Design review of a nanobody against an enterobacterial acyl carrier protein

The starting design is a nanobody that sits across a largely helical, acidic face of an acyl carrier protein from Enterobacteriaceae, using all three CDR loops and part of its framework. All structures and binding effects described here are predictions, not measurements, and may be mistaken.

Target sequence: MLDTTEQRIYELIKPWCGRSWLTRRAPELTGETSLNITLKMDPEDTAELLVTLFSEFGLNPDDVDLSVYYPRRRGQEIPLTIDMLVSSVRSGKWLYK

Starting nanobody: DVQLVESGGGLVQAGGSLRLSCAASGFRVSDYYMYWGRQAPGKGREWVSGISRRRGITAYASSVKGRFTISRDNAKNTLYLQMNNLKPEDTALYYCARESLIDGRILRYWGQGTQVTVSS

The predicted pose of the binder on its target:
Amino acid sequence: MLDTTEQRIYELIKPWCGRSWLTRRAPELTGETSLNITLKMDPEDTAELLVTLFSEFGLNPDDVDLSVYYPRRRGQEIPLTIDMLVSSVRSGKWLYK
Amino acid sequence: DVQLVESGGGLVQAGGSLRLSCAASGFRVSDYYMYWGRQAPGKGREWVSGISRRRGITAYASSVKGRFTISRDNAKNTLYLQMNNLKPEDTALYYCARESLIDGRILRYWGQGTQVTVSS
Repeated sequence: MLDTTEQRIYELIKPWCGRSWLTRRAPELTGETSLNITLKMDPEDTAELLVTLFSEFGLNPDDVDLSVYYPRRRGQEIPLTIDMLVSSVRSGKWLYK
Repeated sequence: DVQLVESGGGLVQAGGSLRLSCAASGFRVSDYYMYWGRQAPGKGREWVSGISRRRGITAYASSVKGRFTISRDNAKNTLYLQMNNLKPEDTALYYCARESLIDGRILRYWGQGTQVTVSS
């Protein structure tokens, strides 16, 4: 069962999810879901979500270097996962690059 | 040449309503993530509400959800915050912001703000 922090994080992410036209349902989100790879959010949309989410939980979005998750060369992406967001919110600071 | 000018603040009784405006120049509000923040005396800045550039996705801080509504009018290049059922704890300097992403880094522009004071 998700705690209130995790529930709020998923609530903020859900509007960015597309619906599968085959099932007519939003994709199932888990902690392993990544914004950049699974959800295929472009870097500007990811930046918008990070400002929203980090501001809610008192984190500084300036701490995130999005070029790590959206590199110029394809195939070098590090997944930006929901678990990374949850862990960072619980710690009170961005824990990653 | 980027400018954000907030207006519509003032003194209002608890339970009342105000509509804030943010007139933008030097860019189109539809091309950027736009949001409202506020700063109460002696406190840090608090994000209040945002609206996405592409899909019009809105989000609200838990403290204002259900009471505040963000919107934009692209023809007037203006962002709005409709504030209903105002409480004394909503007293703050309210300002709008534009977000940009440059070389992987988030950059933000802020207006100077408009004061909202909610009396009991």

Numbering is sequential along each chain and follows no antibody scheme. At the centre of the site, binder Tyr33, Tyr35, Glu99 and Ile106 gather around target Val51. In CDR2, Arg53 and Arg54 face the acidic patch of target Asp42, Glu44, Asp45 and Glu48, while binder Ile57 rests on target Pro15 and Trp16. CDR3 runs along the target from Pro61 to Leu66. Each variant edits the best nanobody so far, called the template.

The first edit is Arg108Leu, at a CDR3 arginine that forms a salt bridge with target Asp62. Computed binding goes up, and the edit enters the template. The leucine lies against target Val51, while the salt bridge and a hydrogen bond from binder Ser62 to target Glu56 are lost. Extra nonpolar cover for the valine is probably worth more than those polar links.

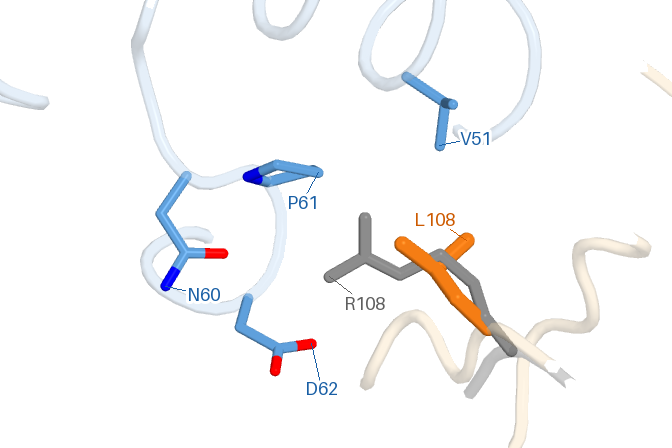
Arg108Leu beside target Val51, Asn60, Pro61 and Asp62, with the old side chain gray, the new one orange and target residues blue. These views use one predicted model apiece and draw its polar contacts as dashes; the text goes by what most predictions agree on, which may be fewer bonds.

Leu101Asn changes a CDR3 leucine that touches target Pro43, Glu44, Ala47 and Leu66. The edit is expected to reduce affinity sharply, and no reliable bound arrangement emerges. Asparagine is close to leucine in size, so the likely problem is the cost of burying a polar amide against a mostly nonpolar surface.

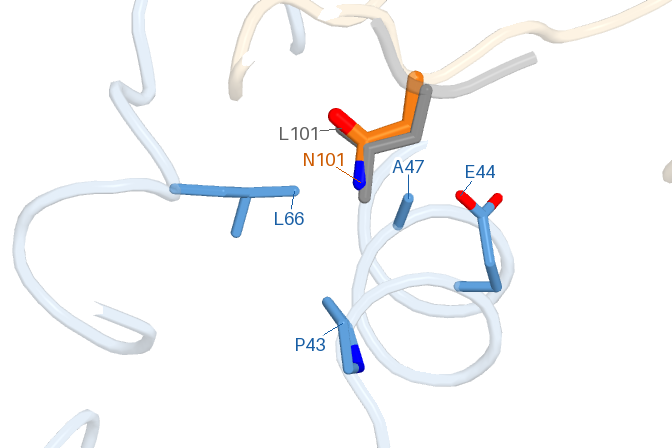
Leu101Asn with target Pro43, Glu44, Ala47 and Leu66.

The next variant combines Tyr35Leu, Arg53Tyr, Arg54Tyr and Leu101Thr. In the template, Tyr35 touches target Val51, both arginines pair with the acidic patch, and Leu101 covers the surface around target Ala47. Computed binding goes down steeply, leaving no dependable pose. Lost charge pairing and another polar residue at 101 are both plausible causes, but the edits cannot be separated.

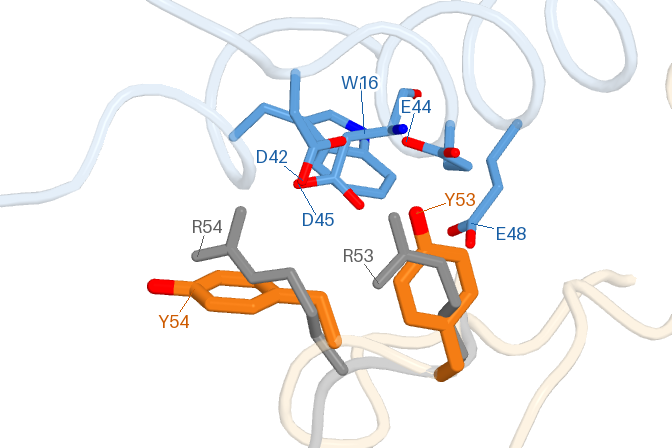
Arg53Tyr and Arg54Tyr, laid onto the template's pose, with target Trp16, Asp42, Glu44, Asp45 and Glu48.

Ser52Thr adds a methyl group to a CDR2 serine lying against target Trp16. Predicted affinity is about the same, so serine stays. Threonine reaches target Glu48 as well as Trp16, but binder Ile57 loses touch with that tryptophan, and the two changes may cancel.

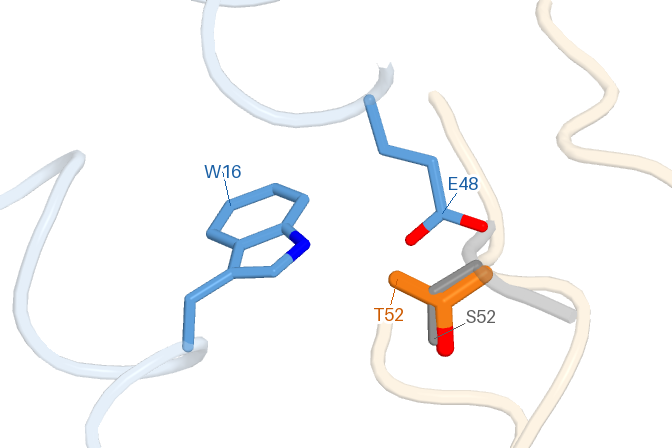
Ser52Thr with target Trp16 and Glu48.

Arg105Lys replaces a CDR3 arginine that leans on target Asp65 and forms a salt bridge with it. Computed binding hardly moves, and the template keeps arginine. The lysine finds no lasting partner, which suggests that this bridge contributes little, as is common for charge pairs open to water.

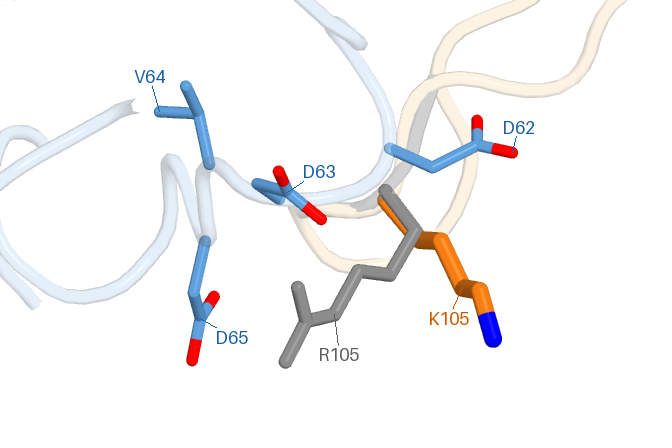
Arg105Lys beside target Asp62, Asp63, Val64 and Asp65.

Arg53Ser shortens the CDR2 residue that forms salt bridges with target Asp42, Glu44, Asp45 and Glu48. This edit is expected to enhance affinity, and it joins Leu108 in the template. Ser53 hydrogen-bonds to target Glu48 through both backbone and side chain. Binder Arg55 now pairs with target Asp45, although binder Glu99 ends up near the like charge of Glu48. The loop may have held more arginine than it could use well, with a neighbour able to take over part of the charge pairing.

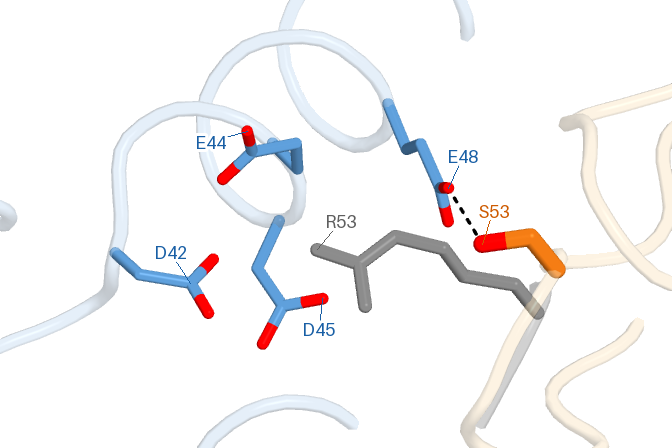
Arg53Ser with target Asp42, Glu44, Asp45 and Glu48.

Arg28Thr, Glu99Leu, Ser100Glu and Asp103Gly come together. Of the old residues, only Glu99 is in steady contact, touching target Ala47 and Val51 and lying close to Glu48. Computed binding is essentially unchanged, and none of the edits is kept. Leu99 rests on those same target residues without the charge repulsion, and Gly103 grazes target Asp65. Binder Ser62 and Arg105 gain polar links to target Glu56 and Asp62, respectively, but binder Leu108 leaves Val51, perhaps offsetting the gains.

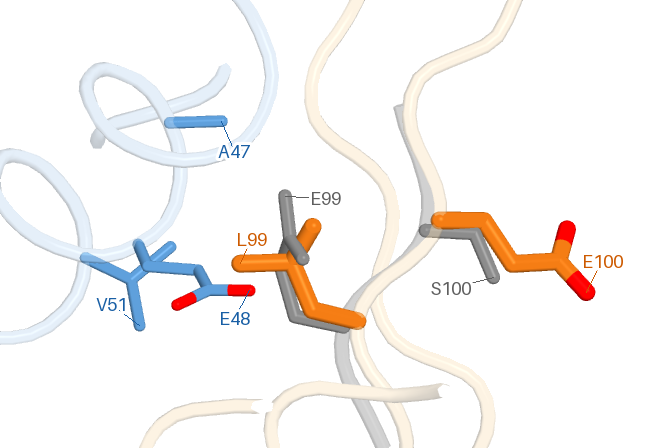
Glu99Leu and Ser100Glu with target Ala47, Glu48 and Val51.

Arg55Asn puts a neutral amide in place of the arginine now paired with target Asp45. Computed binding goes down. The asparagine makes no stable contact, and a new hydrogen bond from binder Ser52 to target Glu48 does not make up the difference. With serine at 53, the charge and reach of Arg55 appear to matter.

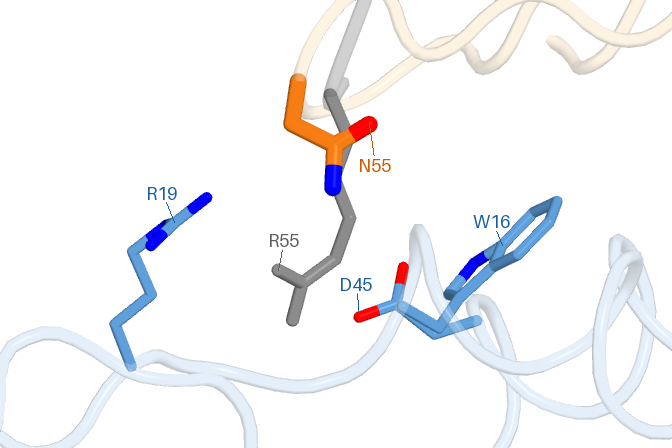
Arg55Asn near target Trp16, Arg19 and Asp45.

Glu99Met replaces the glutamate that sits on target Ala47 and Val51, next to Glu48. No appreciable change in affinity is expected, and the template stands. Methionine lies against all of these residues, and binder Leu101 picks up target Glu44. The contacts do not explain why relieving the like-charge pairing brings no gain.

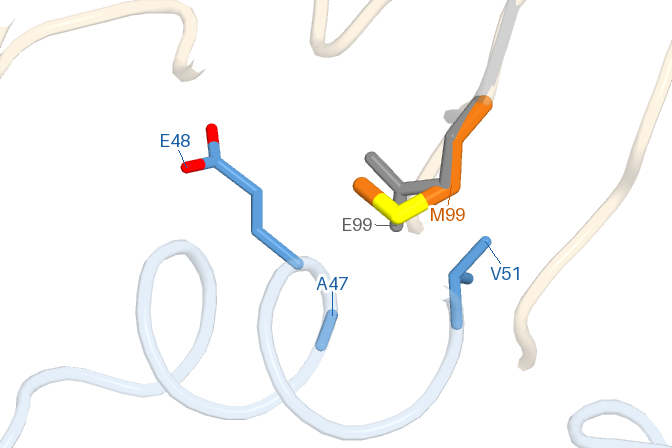
Glu99Met with target Ala47, Glu48 and Val51.

Another variant carries Ser53Arg, Arg54Gly, Glu99Lys and Leu108Arg. In the template, Ser53 bonds to target Glu48, Arg54 pairs with target Asp42 and Asp45, and Glu99 and Leu108 both touch target Val51. The set is expected to reduce affinity greatly, and the nanobody cannot be placed with confidence. It reverses both earlier gains, removes the Arg54 bridges and brings lysine to a nonpolar spot, any of which could contribute. A more positive net charge is evidently not enough for this acidic target.

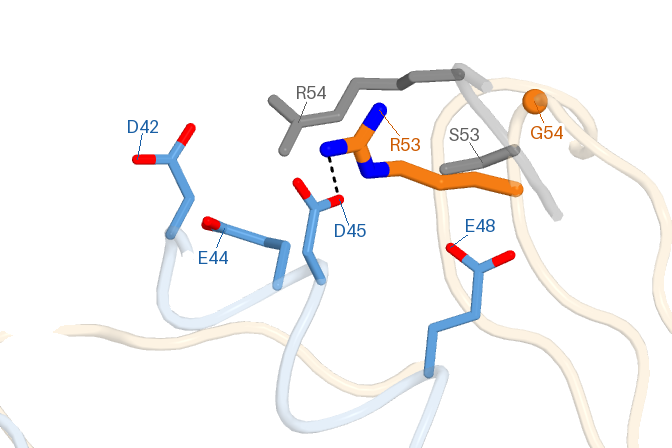
Ser53Arg and Arg54Gly with target Asp42, Glu44, Asp45 and Glu48.

Ser53Tyr exchanges the serine bonded to target Glu48 for an aromatic residue. Computed binding stays level, so serine remains. The tyrosine has no steady partner, but binder Ser52 bonds to Glu48 instead, and binder Arg54 and Ala59 meet target Glu44 and Trp16, respectively. The bridge from binder Lys65 to target Glu11 is lost. This tolerance suggests that Arg53Ser helps more by removing arginine than by adding serine's hydrogen bonds.

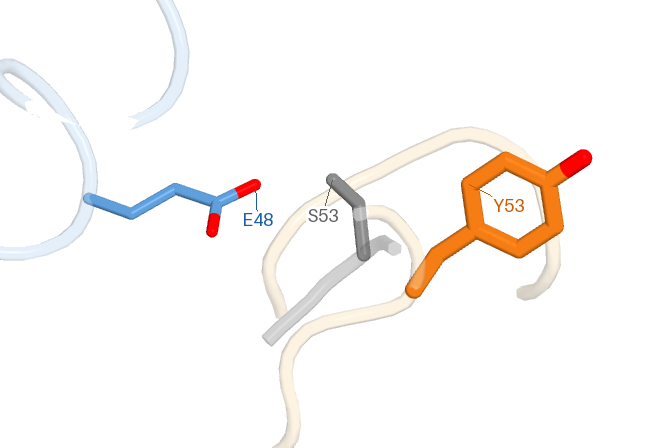
Ser53Tyr beside target Glu48.

Tyr33Gly, Ser53Met, Gly56Asp and Arg105Leu are tried as a group. Binder Tyr33 covers target Glu48 and Val51 and hydrogen-bonds to Thr52, while binder Ser53 holds Glu48, Arg105 holds target Asp65, and Gly56 has no regular contact. Computed binding goes down by a wide margin. The nanobody adopts a different pose, with Leu105 against target Arg25 and the other new residues disengaged. Loss of the central tyrosine ring is a reasonable suspect, though it is not isolated here.

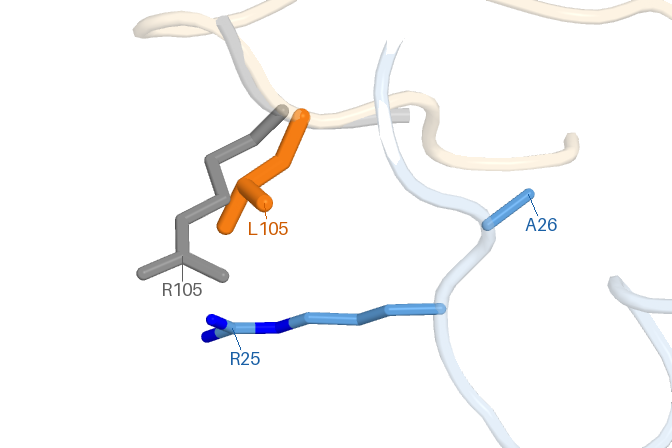
Arg105Leu with target Arg25 and Ala26, the template laid onto the new pose.

Tyr32His, Glu99Met, Asp103Asn and Leu107Phe form the next variant. Only Glu99, on target Ala47 and Val51, has a steady place in the interface beforehand. Computed binding goes up, and all four edits pass into the template. Met99 contacts target Ala47, Glu48 and Val51, and binder Leu101 gains target Glu44, just as with Glu99Met alone. Since that single edit is neutral, the gain seems to need at least one of the others, yet none of them holds a contact with the target. An indirect effect on loop shape or overall charge is possible.

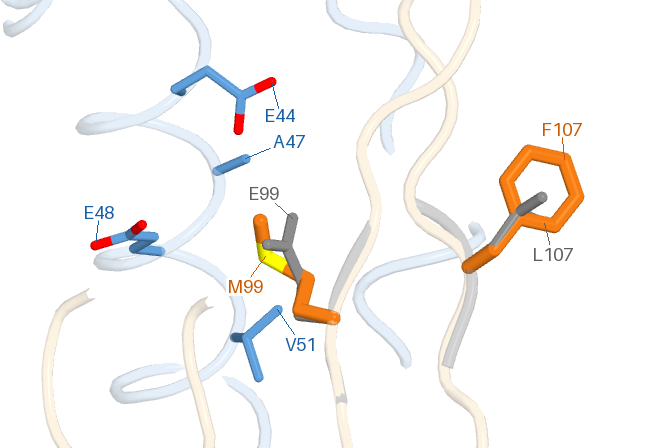
Glu99Met and Leu107Phe with target Glu44, Ala47, Glu48 and Val51.

Gly104Thr adds a side chain where the CDR3 backbone hydrogen-bonds to the backbone of target Leu66. The edit is expected to reduce affinity. Threonine touches target Leu66 and Ser67, but the backbone bond disappears, and binder Arg105 loses its hydrogen bond to target Asp62 and its contact with Asp65. Glycine probably allows a close approach of the two backbones that a branched residue hinders.

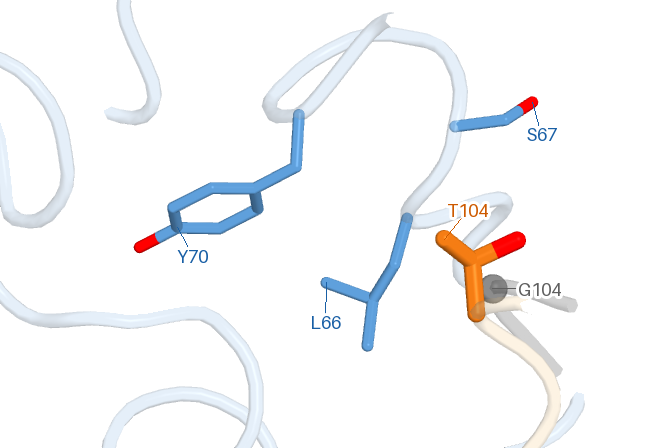
Gly104Thr with target Leu66, Ser67 and Tyr70.

Ser53Asn, Arg55Ile, Met99Trp and Arg105Asn alter CDR2 and CDR3 at once. Beforehand, Ser53 bonds to target Glu48, Arg55 meets target Trp16 and Asp45, Met99 lies on the central helix, and Arg105 bonds to the target backbone at Asp62 and Val64. Computed binding goes down heavily, and no trustworthy complex is available to inspect. The loss of Arg55, already costly alone, and the bulk of tryptophan may both play a part.

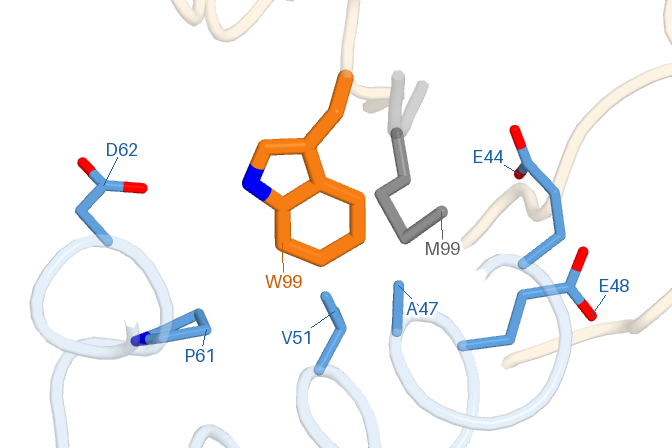
Met99Trp, laid onto the template's pose, with target Glu44, Ala47, Glu48, Val51, Pro61 and Asp62.

Ile57Trp, Met99Leu, Leu101Tyr and Ile106Lys all replace nonpolar residues. Ile57 touches target Pro15 and Trp16, Met99 and Leu101 share target Ala47, and Ile106 nestles among target Ala47, Leu50, Val51, Pro61 and Leu66. A large reduction in affinity is expected, with no settled pose. Leucine at 99 is tolerated in an earlier combination, so a buried charge at 106 or the larger rings at 57 and 101 are likelier causes.

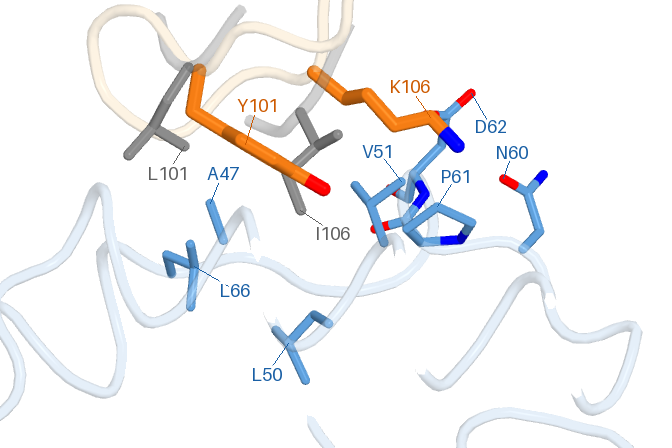
Leu101Tyr and Ile106Lys, laid onto the template's pose, with target Ala47, Leu50, Val51, Pro61 and Leu66.

Ile57Ser places a small polar residue where isoleucine meets the rings of target Pro15 and Trp16. Computed binding goes down. Serine makes no lasting contact, and hydrogen bonds are lost from binder Ser53 to target Glu48 and from binder Tyr60 to target Arg8. Binder Ser52 and Arg105 gain polar links, but these do not compensate. The isoleucine probably steadies this whole side of the interface.

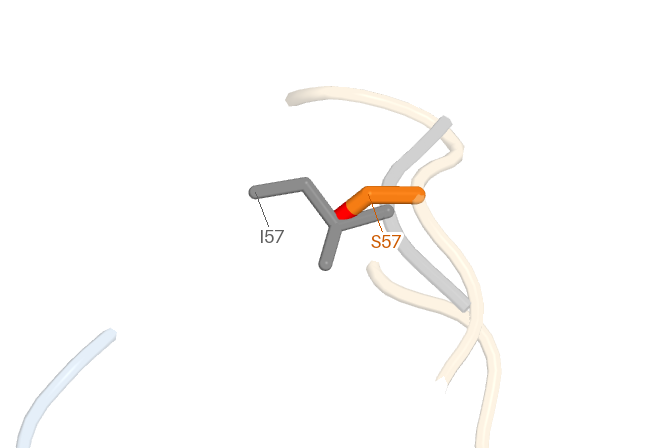
Ile57Ser, with the template laid onto the new pose and no target residue near enough to draw.

Tyr33Thr changes the CDR1 residue that spans target Glu48 and Val51 and bonds to Thr52. This is expected to reduce affinity. Threonine touches and hydrogen-bonds to Glu48 but reaches neither Val51 nor Thr52. Binder Tyr35 and Ser52 gain bonds to Glu48 as Ser53 loses its own, and binder Ile106 slips off target Pro61. Rearranged hydrogen bonds seem a poor substitute for the reach and surface of the ring.

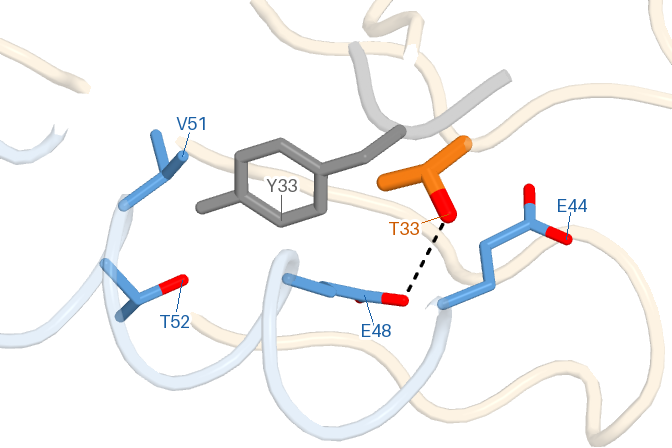
Tyr33Thr with target Glu44, Glu48, Val51 and Thr52.

Met99Trp, now on its own, enlarges the residue lying on target Ala47, Glu48 and Val51. Computed binding goes down sharply. Tryptophan keeps those contacts and adds target Glu44, but binder Leu101 loses Glu44, Ser53 loses its side-chain bond to Glu48, and Ile57 leaves target Trp16. Since glutamate, leucine and methionine all fit here, the rigid indole is probably too large and displaces the surrounding contacts.

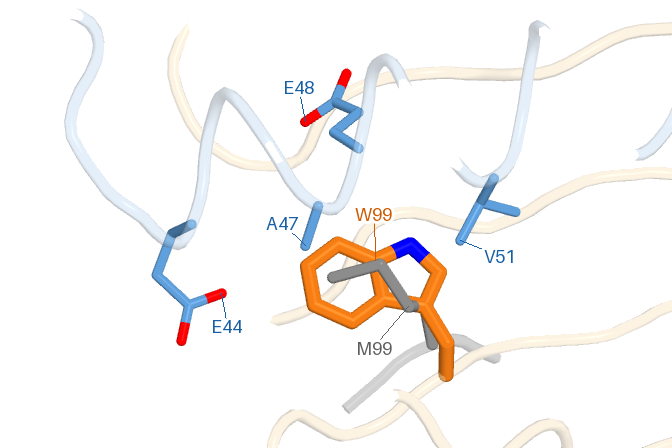
Met99Trp with target Glu44, Ala47, Glu48 and Val51.

The best design overall carries Tyr32His, Arg53Ser, Glu99Met, Asp103Asn, Leu107Phe and Arg108Leu. Its computed binding is far better than that of the starting nanobody, and its interface is predicted with confidence.

Final nanobody: DVQLVESGGGLVQAGGSLRLSCAASGFRVSDHYMYWGRQAPGKGREWVSGISSRRGITAYASSVKGRFTISRDNAKNTLYLQMNNLKPEDTALYYCARMSLINGRIFLYWGQGTQVTVSS

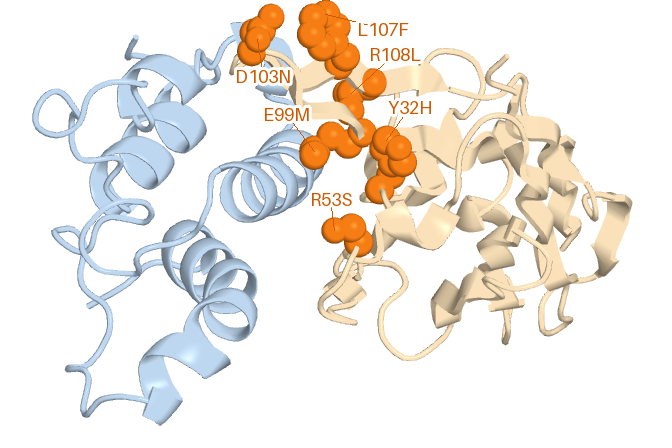
The whole final complex, with the target pale blue, the binder pale orange and side chains that differ from the start as orange spheres.

The predictions favor a binder that covers the nonpolar centre of this acidic face, around target Ala47 and Val51, with well-fitted hydrophobic side chains. Single edits support Tyr33, Leu101 and Leu108 in that role. Binder Tyr35 and Ile106 belong to the same cluster, although they are changed only in combinations. Position 99 accepts a medium-sized side chain, and methionine is favored there in company with His32, Asn103 and Phe107, whose separate contributions are unknown.

Around that centre, the predictions favor a hydrophobic residue such as Ile57 against target Pro15 and Trp16, and glycine at 104 for the backbone bond to target Leu66. Positive charge helps selectively: Arg55 is useful opposite target Asp45, and Arg54 pairs with the same patch but is never edited alone. Position 53 does better with serine or tyrosine than with arginine, and position 105 accepts lysine. The changes to avoid are a polar residue at 101, tryptophan at 99, small polar replacements at 33 or 57, a branched residue at 104 and, less certainly, a charge at 106. Added salt bridges or hydrogen bonds are unlikely to improve modelled binding if they cost the nonpolar fit.